Client: My target is a Mop domain-containing protein from Leptospira perolatii, or possibly one domain of it, and my binder is a 78-residue minibinder.

Target: MKTIERNQFYGKVKRIQKGAVNSAISILLKGDQEIVATITNQSVINLGLKSGSDVYALIKASFALLSTDLEQSISSENRLIGKVSSISKGAVNDEIVVEVNGGNKLTSIITSEARKDLNLIVGNDVCAFFNASSVILALD

Starting binder: GRLTAKFYGDEPDVLSDLDDENASFTVELEDDDGKVFRASISASQLLRDDADIEVDFFRDPDTGKDRALVTFSYDLDS

Predicted starting complex, target first:
Amino acid sequence: MKTIERNQFYGKVKRIQKGAVNSAISILLKGDQEIVATITNQSVINLGLKSGSDVYALIKASFALLSTDLEQSISSENRLIGKVSSISKGAVNDEIVVEVNGGNKLTSIITSEARKDLNLIVGNDVCAFFNASSVILALD
Amino acid sequence: GRLTAKFYGDEPDVLSDLDDENASFTVELEDDDGKVFRASISASQLLRDDADIEVDFFRDPDTGKDRALVTFSYDLDS
């Protein structure tokens, strides 16, 4: 998959946990990292999702949040730990690239004020987090 | 650059489905090489994004039904 979103992770469906309306889809990425997506039960049927399905997980950069507290009890379903690999400063917003443990790269867009409040510099350890409902699943 | 997702809907239903936070849409996404992928996008994901939404109304020549093409575009730089 060539560039659809800033965050595009290739993976395989590991588990499908069906709920009343929605299913939680566990996706195994390279480097033994997992993410969870929540989609409707109808979408599971329409996409033909099953364990072992090849998928792309898409996350808008502004929905990926950052914390420097790596032991934070964050209620988000997805937490990826890594190091800041680059910071691109804008007028209002800054683009932060995180090299996630396992070799995936994640881009977060936060305000310049938030970056300063977190004291982010290249090389810092960070936790990137996002809700399972913020993950878009795409299939070939 | 912009990401574009498209789907078809029936004209009377398409606008009310966009207001339903529990509605979801199976759409086609196209990458930079023109390869097409199928995806699921919820109405709440669309409403929480700064996506541009365009609706093109037309009559389906095969069925005679009034239809709509809904296009979602995202700014990749936001």
């Amino acid at each position: 998959m060539k560039t659809i979103e800033r965050n595009q992770f290739y993976g395989k469906v590991k588990r499908i946990q069906k709920g009343a309306v929605n299913s939680a889809i566990s996706i195994l990425l390279k480097g033994d990292q997992e993410i969870v997506a929540t989609i409707t039960n109808q979408s599971v049927i329409n996409l033909g999702l099953k364990s072992g399905s090849d998928v792309y997980a898409l996350i808008k950069a502004s929905f990926a949040l950052l914390s420097t507290d790596l032991e934070q009890s964050i209620s988000s379903e997805n937490r990826l730990i890594g190091k800041v690999s680059s910071i691109s400063k804008g007028a209002v917003n800054d683009e932060i690239v995180v090299e996630v443990n396992g070799g995936n790269k994640l881009t977060s867009i936060i305000t310049s004020e938030a970056r300063k409040d977190l004291n982010l510099i290249v090389g810092n350890d960070v936790c990137a987090f996002f809700n399972a409902s913020s993950v878009i699943l795409a299939l070939d | 650059g912009r990401l574009t997702a498209k789907f078809y809907g029936d004209e009377p239903d398409v606008l009310s489905d966009l207001d339903d936070e529990n509605a979801s849409f199976t759409v086609e996404l196209e990458d930079d090489d023109g390869k097409v992928f199928r995806a699921s996008i919820s109405a709440s994901q669309l409403l929480r994004d700064d996506a541009d939404i365009e609706v093109d109304f037309f009559r389906d020549p095969d069925t005679g039904k009034d239809r709509a093409l809904v296009t979602f575009s995202y700014d990749l730089d936001s």

What is the site like?

Consultant: It spans the target's N-terminus, its strand around Ile136 to Leu139, and nearby helices bearing Leu47 and Phe63. Structures and outcomes here are computed, not measured, with each mutation's effect inferred from how a structure prediction rates the interface. Each variant is compared with the baseline, the best design so far.

Client: What does Asp32→Glu/Phe37→Leu do, in a binder loop and strand 3?

Consultant: The starting binder has no reliable placement, so its residues have no contacts to describe. Predicted binding is unchanged. Neither a longer acid nor an aliphatic replacement for the ring settles the placement.

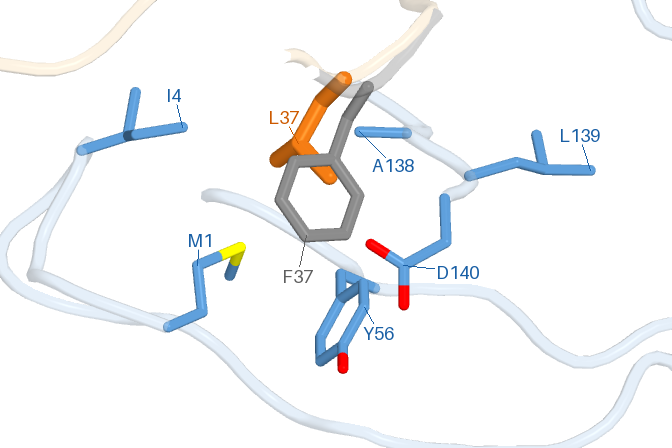
Phe37→Leu near target Ile4, Tyr56 and Ala138, with the old side chain gray, the new one orange and target residues blue. Here and below, any dashes link polar atoms that lie close in one sampled model; some don't hold up in repeat predictions, and the text doesn't count them.

Client: And Leu3→Trp/Asp49→Asn, in strand 1 and helix 2?

Consultant: This variant ranks about level, so the baseline stays. Trp3 rests against target Glu5, and Asn49 against target Lys60 and Phe63, but those contacts bring no evident advantage.

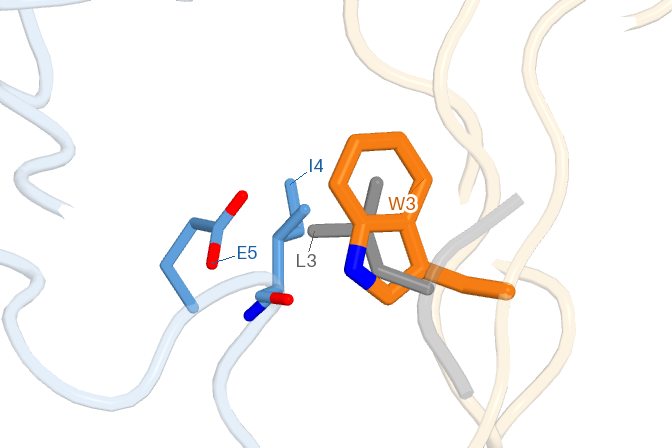
Leu3→Trp beside target Ile4 and Glu5.

Client: What about Leu29→Val/Arg38→Tyr, in strands 2 and 3?

Consultant: It is predicted to bind about as well as the start. Shrinking one side chain and trading the other's charge for a ring leaves the binder's position uncertain.

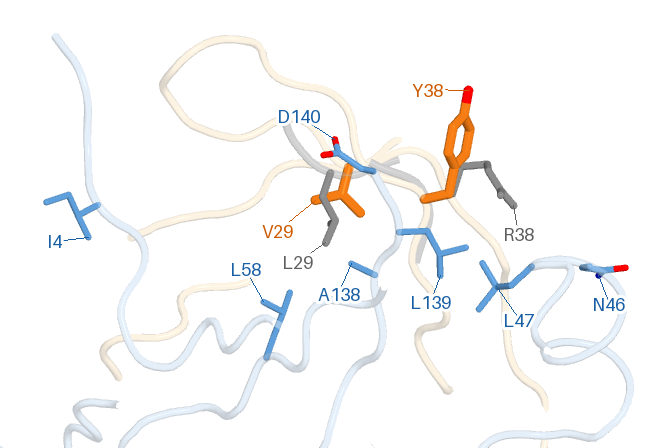
Leu29→Val/Arg38→Tyr with target Ile4, Asn46, Leu47 and Leu139.

Client: How does Glu30→Asp/Ser78→Thr fare, in strand 2 and at the C-terminus?

Consultant: The ranking hardly moves. Asp30 makes no consistent contact, while Thr78 hydrogen-bonds to target Lys60 and, through its backbone, to Ser62. Bonds from a chain end may be too loosely held to add much.

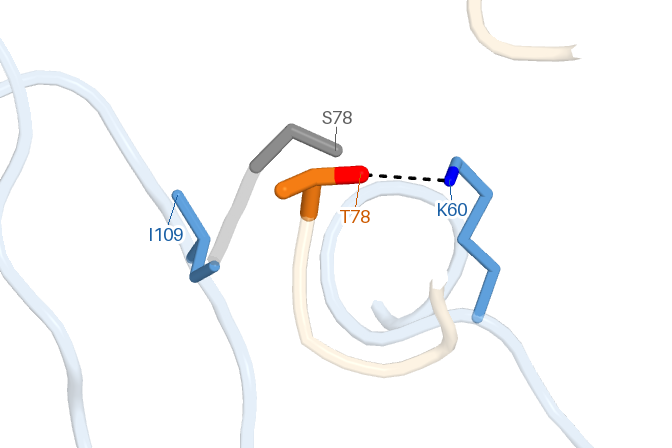
Ser78→Thr near target Lys60 and Ile109.

Client: Suppose Ala39 in strand 3 changes instead of Glu30, giving Ala39→Ile/Ser78→Thr?

Consultant: That ranks worse, with no dependable placement. Thr78 was tolerated in the previous variant, so suspicion falls on Ile39, which may be too bulky for its position.

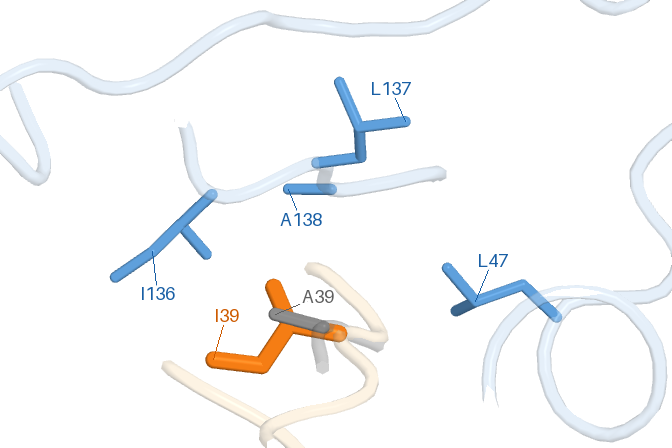
Ala39→Ile near target Leu47, Ile136, Leu137 and Ala138.

Client: What happens with Leu29→Phe/Arg38→Lys?

Consultant: Predicted binding is reduced, although position 29 stays hydrophobic and 38 stays positive. The placement remains uncertain, so contacts offer no explanation.

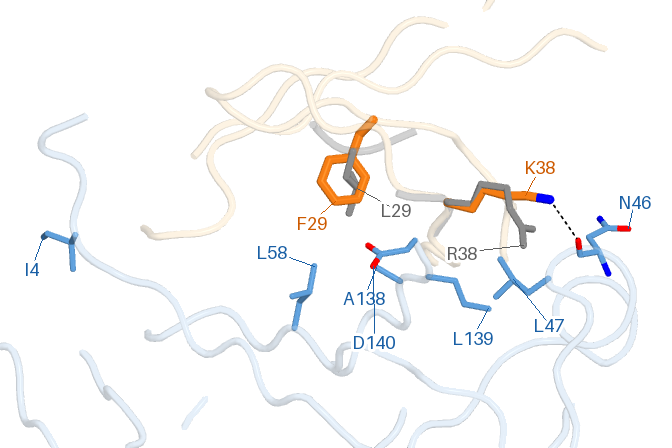
Leu29→Phe/Arg38→Lys with target Ile4, Leu47, Leu58 and Leu139.

Client: And Thr4→Ile/Phe37→Met, in strands 1 and 3?

Consultant: This is a predicted gain, and it becomes the baseline. The binder's Ile4 has no regular partner, but Met37 nestles against target Tyr56, Ala138 and Leu139. Flexible, unbranched methionine may fit that hydrophobic patch better than phenylalanine or leucine, though Ile4 could also help by favoring its strand.

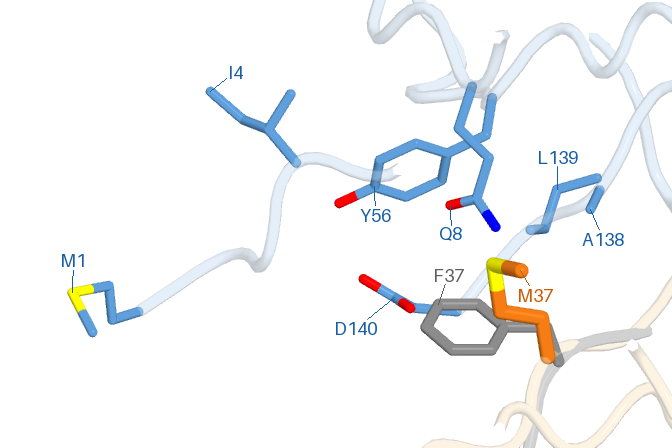
Phe37→Met among target Met1, Ile4, Tyr56, Ala138 and Leu139.

Client: What about Met37→Ile/Leu76→Val?

Consultant: Met37 occupies that patch, while Leu76, in the binder's tail, touches target Leu58 and shares a backbone hydrogen bond with Ala61. The variant ranks far worse and loses its defined placement. Both replacements branch close to the backbone and have less reach, so either may fit poorly.

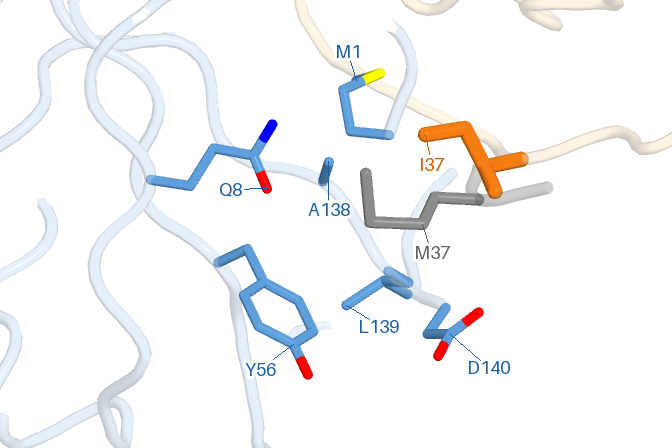
Met37→Ile near target Tyr56, Ala138 and Leu139.

Client: How about Gly1→Ser/Asp49→Phe?

Consultant: Gly1 has no steady partner. Asp49 leans on target Phe63 and makes a backbone hydrogen bond to Lys60. Predicted binding is greatly improved, and both mutations carry forward. Ser1 stays free, while Phe49 lies against target Lys60, Phe63 and Ile136. A ring probably suits those hydrophobic side chains and lysine's carbon stem better than an acid does. Other contacts shift too: binder Leu3 and Leu29 meet target Ile4, while binder Lys35 loses a salt bridge to Asp140.

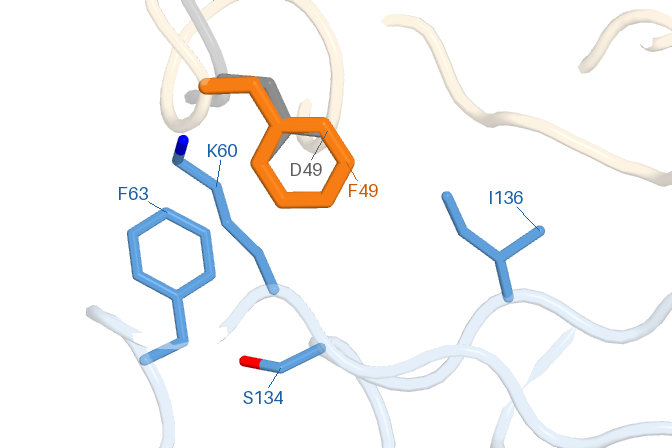
Asp49→Phe beside target Lys60, Phe63 and Ile136.

Client: What does Leu3→Arg/Asp31→Glu do?

Consultant: Leu3 covers target Ile4 and Glu5, and Asp31 also touches that isoleucine. The result is a large predicted loss. Arg3 only grazes target Gln8 and Leu58, Glu31 sits near the like-charged Glu5, and binder Leu29 and Met37 lose target Ile4. Lost hydrophobic cover and charge repulsion may both contribute.

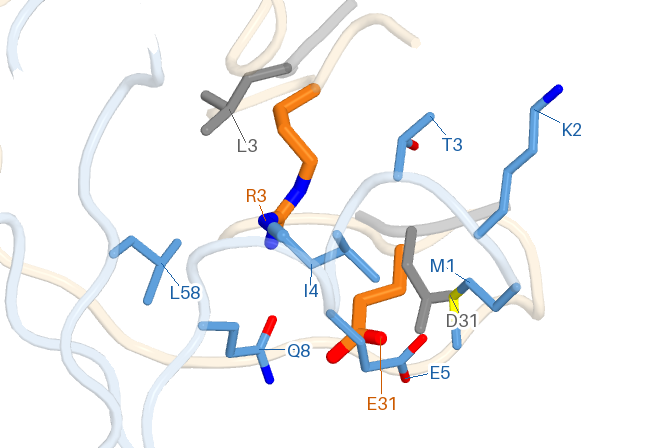
Leu3→Arg/Asp31→Glu with target Ile4, Glu5, Gln8 and Leu58.

Client: And Ala39→Glu/Phe49→Arg?

Consultant: Ala39 sits against target Ala138, and Phe49 against Lys60, Phe63 and Ile136. This variant is predicted to bind far worse, and no clear placement survives. Both mutations put charges at largely nonpolar contacts, and Arg49 could also repel target Lys60, but their effects can't be separated.

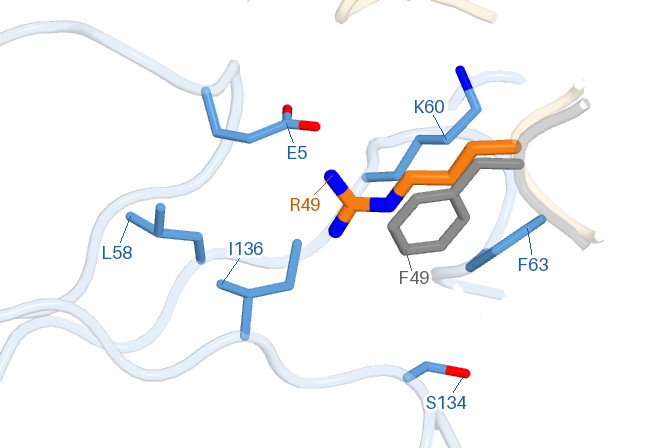
Phe49→Arg, laid onto the earlier design's pose, near target Lys60, Phe63 and Ile136.

Client: What about Met37→Val/Arg38→Val?

Consultant: Met37 contacts target Ile4, Tyr56, Ala138 and Leu139. Arg38 lies along target Leu47, hydrogen-bonds to Asn46's backbone and pairs its own backbone with Leu139. The variant ranks far worse, with its position unresolved. Valine suits strands, but it probably lacks methionine's reach, and it cannot make arginine's side-chain hydrogen bond.

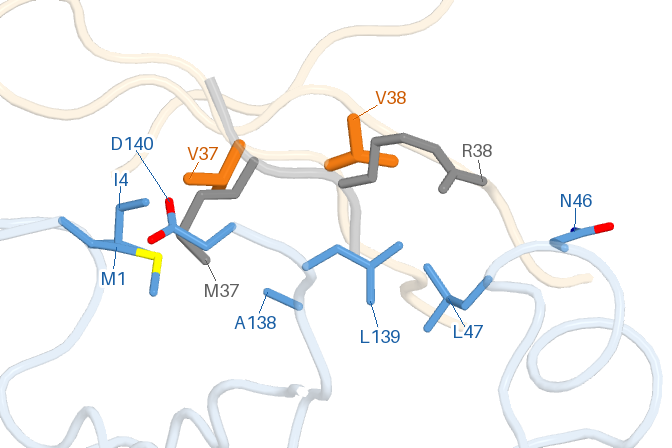
Met37→Val/Arg38→Val with target Ile4, Asn46, Leu47, Ala138 and Leu139.

Client: How does Asn22→Gly/Ser40→Ala fare?

Consultant: Asn22, in a binder loop, just brushes target Thr40. Ser40, in strand 3, hydrogen-bonds to target Ser43 and pairs with Leu137's backbone. Predicted binding is improved, making this the baseline. Gly22 has no lasting contact, while Ala40 keeps the pairing and meets target Leu47. Binder Lys35 also regains its salt bridge to Asp140. A methyl group may suit the leucine better than a hydroxyl does, though glycine could instead be easing the loop.

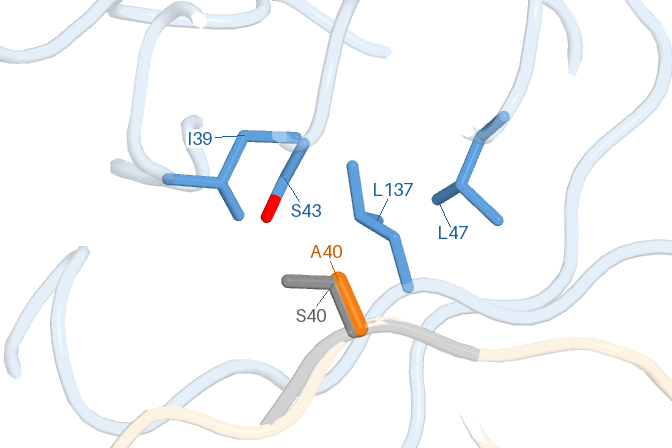
Ser40→Ala near target Ile39, Ser43, Leu47 and Leu137.

Client: What happens in the tail with Leu76→Gln/Asp77→Asn?

Consultant: Leu76 now rests on target Glu5 and Arg6. Asp77 forms a salt bridge with Arg6 and touches Ile109, though the like-charged Glu95 is close. Predicted binding is sharply reduced. Gln76 hydrogen-bonds to target Ile4's backbone, Asn77 hydrogen-bonds to Arg6 and keeps Ile109, and binder Tyr74 loses its packing against Glu5 and Lys60. The new bonds apparently don't repay the lost packing and salt bridge.

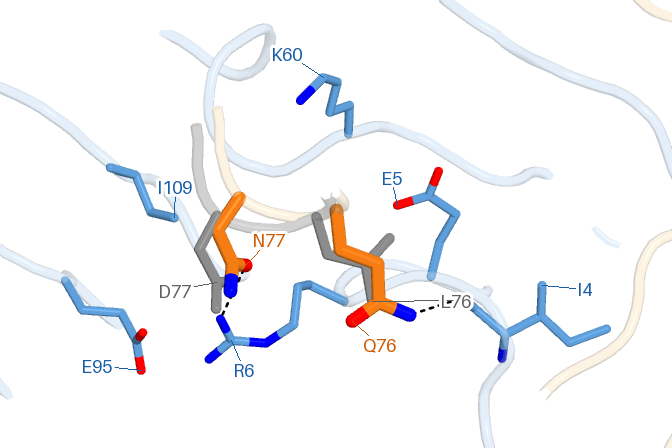
Leu76→Gln/Asp77→Asn with target Ile4, Glu5, Arg6, Glu95 and Ile109.

Client: And Ser24→Gly/Arg48→Ala?

Consultant: Ser24, in strand 2, hydrogen-bonds to target Thr40 and Ser43. Arg48, in helix 2, lies against target Phe63 and hydrogen-bonds to Ser133's backbone. This ranks far worse. Gly24 only skims its former partners, and Ala48 keeps Phe63 without the bond. Losing these polar anchors is a plausible cause, and glycine may also weaken the strand.

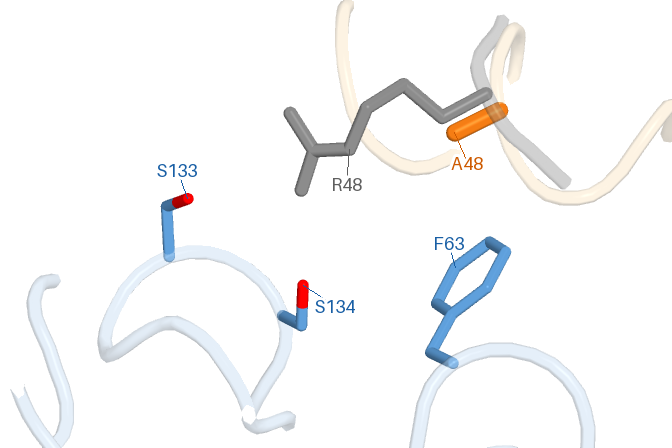
Arg48→Ala beside target Phe63, Ser133 and Ser134.

Client: What about Gly9→Val/Glu11→Ala, in strand 1 and helix 1?

Consultant: Neither original residue has a consistent target contact. The variant is predicted to bind far worse. The replacements have none either, so direct contacts don't explain it. Elsewhere some contacts form, while binder Leu3 loses target Glu5, Leu29 loses target Ile4, and Ser24 loses its bond to Thr40. The binder's shape may shift, perhaps because valine resists a backbone conformation that glycine allows.

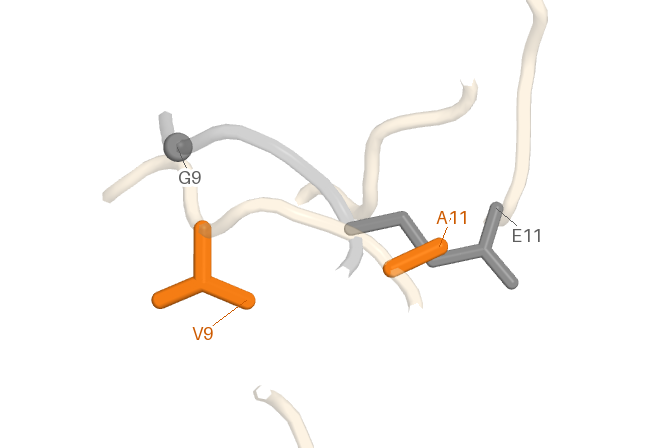
Gly9→Val/Glu11→Ala, with no target residue close enough to be drawn.

Client: How about Asp31→Ile/Leu76→Lys?

Consultant: Asp31 touches target Lys2 and Ile4, and Leu76 touches Glu5 and Arg6. There is a large predicted loss, and the placement becomes unreliable. Removing an acid beside target Lys2 and adding a positive charge beside Arg6 could each be costly.

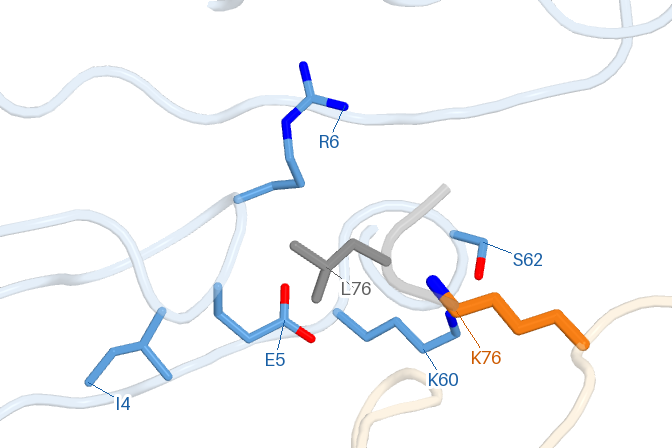
Leu76→Lys, laid onto the earlier design's pose, near target Glu5, Arg6 and Lys60.

Client: Which design comes out best overall?

Consultant: The one carrying Gly1→Ser/Thr4→Ile/Asn22→Gly/Phe37→Met/Ser40→Ala/Asp49→Phe. It ranks far better than the start and has a confidently predicted interface.

Its sequence: SRLIAKFYGDEPDVLSDLDDEGASFTVELEDDDGKVMRAAISASQLLRFDADIEVDFFRDPDTGKDRALVTFSYDLDS

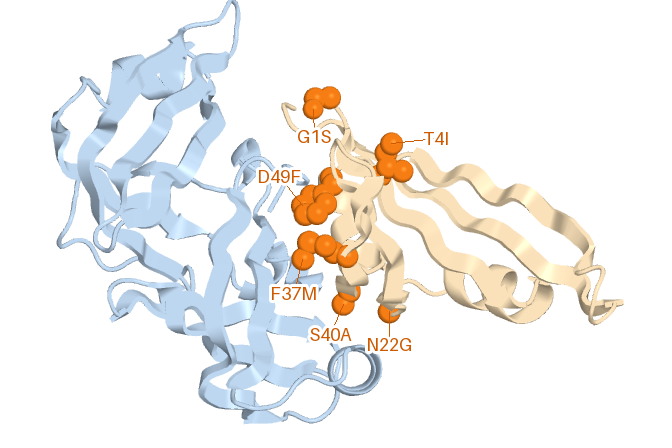
The whole final complex, with the target pale blue, the binder pale orange and side chains that differ from the start as orange spheres.

Client: So what does this target want from a binder?

Consultant: The predictions favor a strand that pairs with target Leu137 and Leu139 through binder positions 40 and 38. Along it, they favor flexible methionine at 37 for target Ile4, Tyr56 and Ala138, arginine at 38 to reach Asn46, and small nonpolar residues at 39 and 40. At 49 they favor an aromatic ring against target Lys60, Phe63 and Ile136.

Around that core, the favored design uses Leu3 and Leu29 to cover target Ile4, Asp31 beside Lys2, Ser24 and Arg48 as hydrogen-bonding anchors, and Leu76 and Asp77 against Arg6.

The predictions argue against short branched residues at 37, bulk at 39, charges at 3, 39, 49 or 76, and stripping the polar anchors. Even positions away from the interface, such as 9 and 11, need care. Because the mutations came in pairs, each single-position preference remains an inference.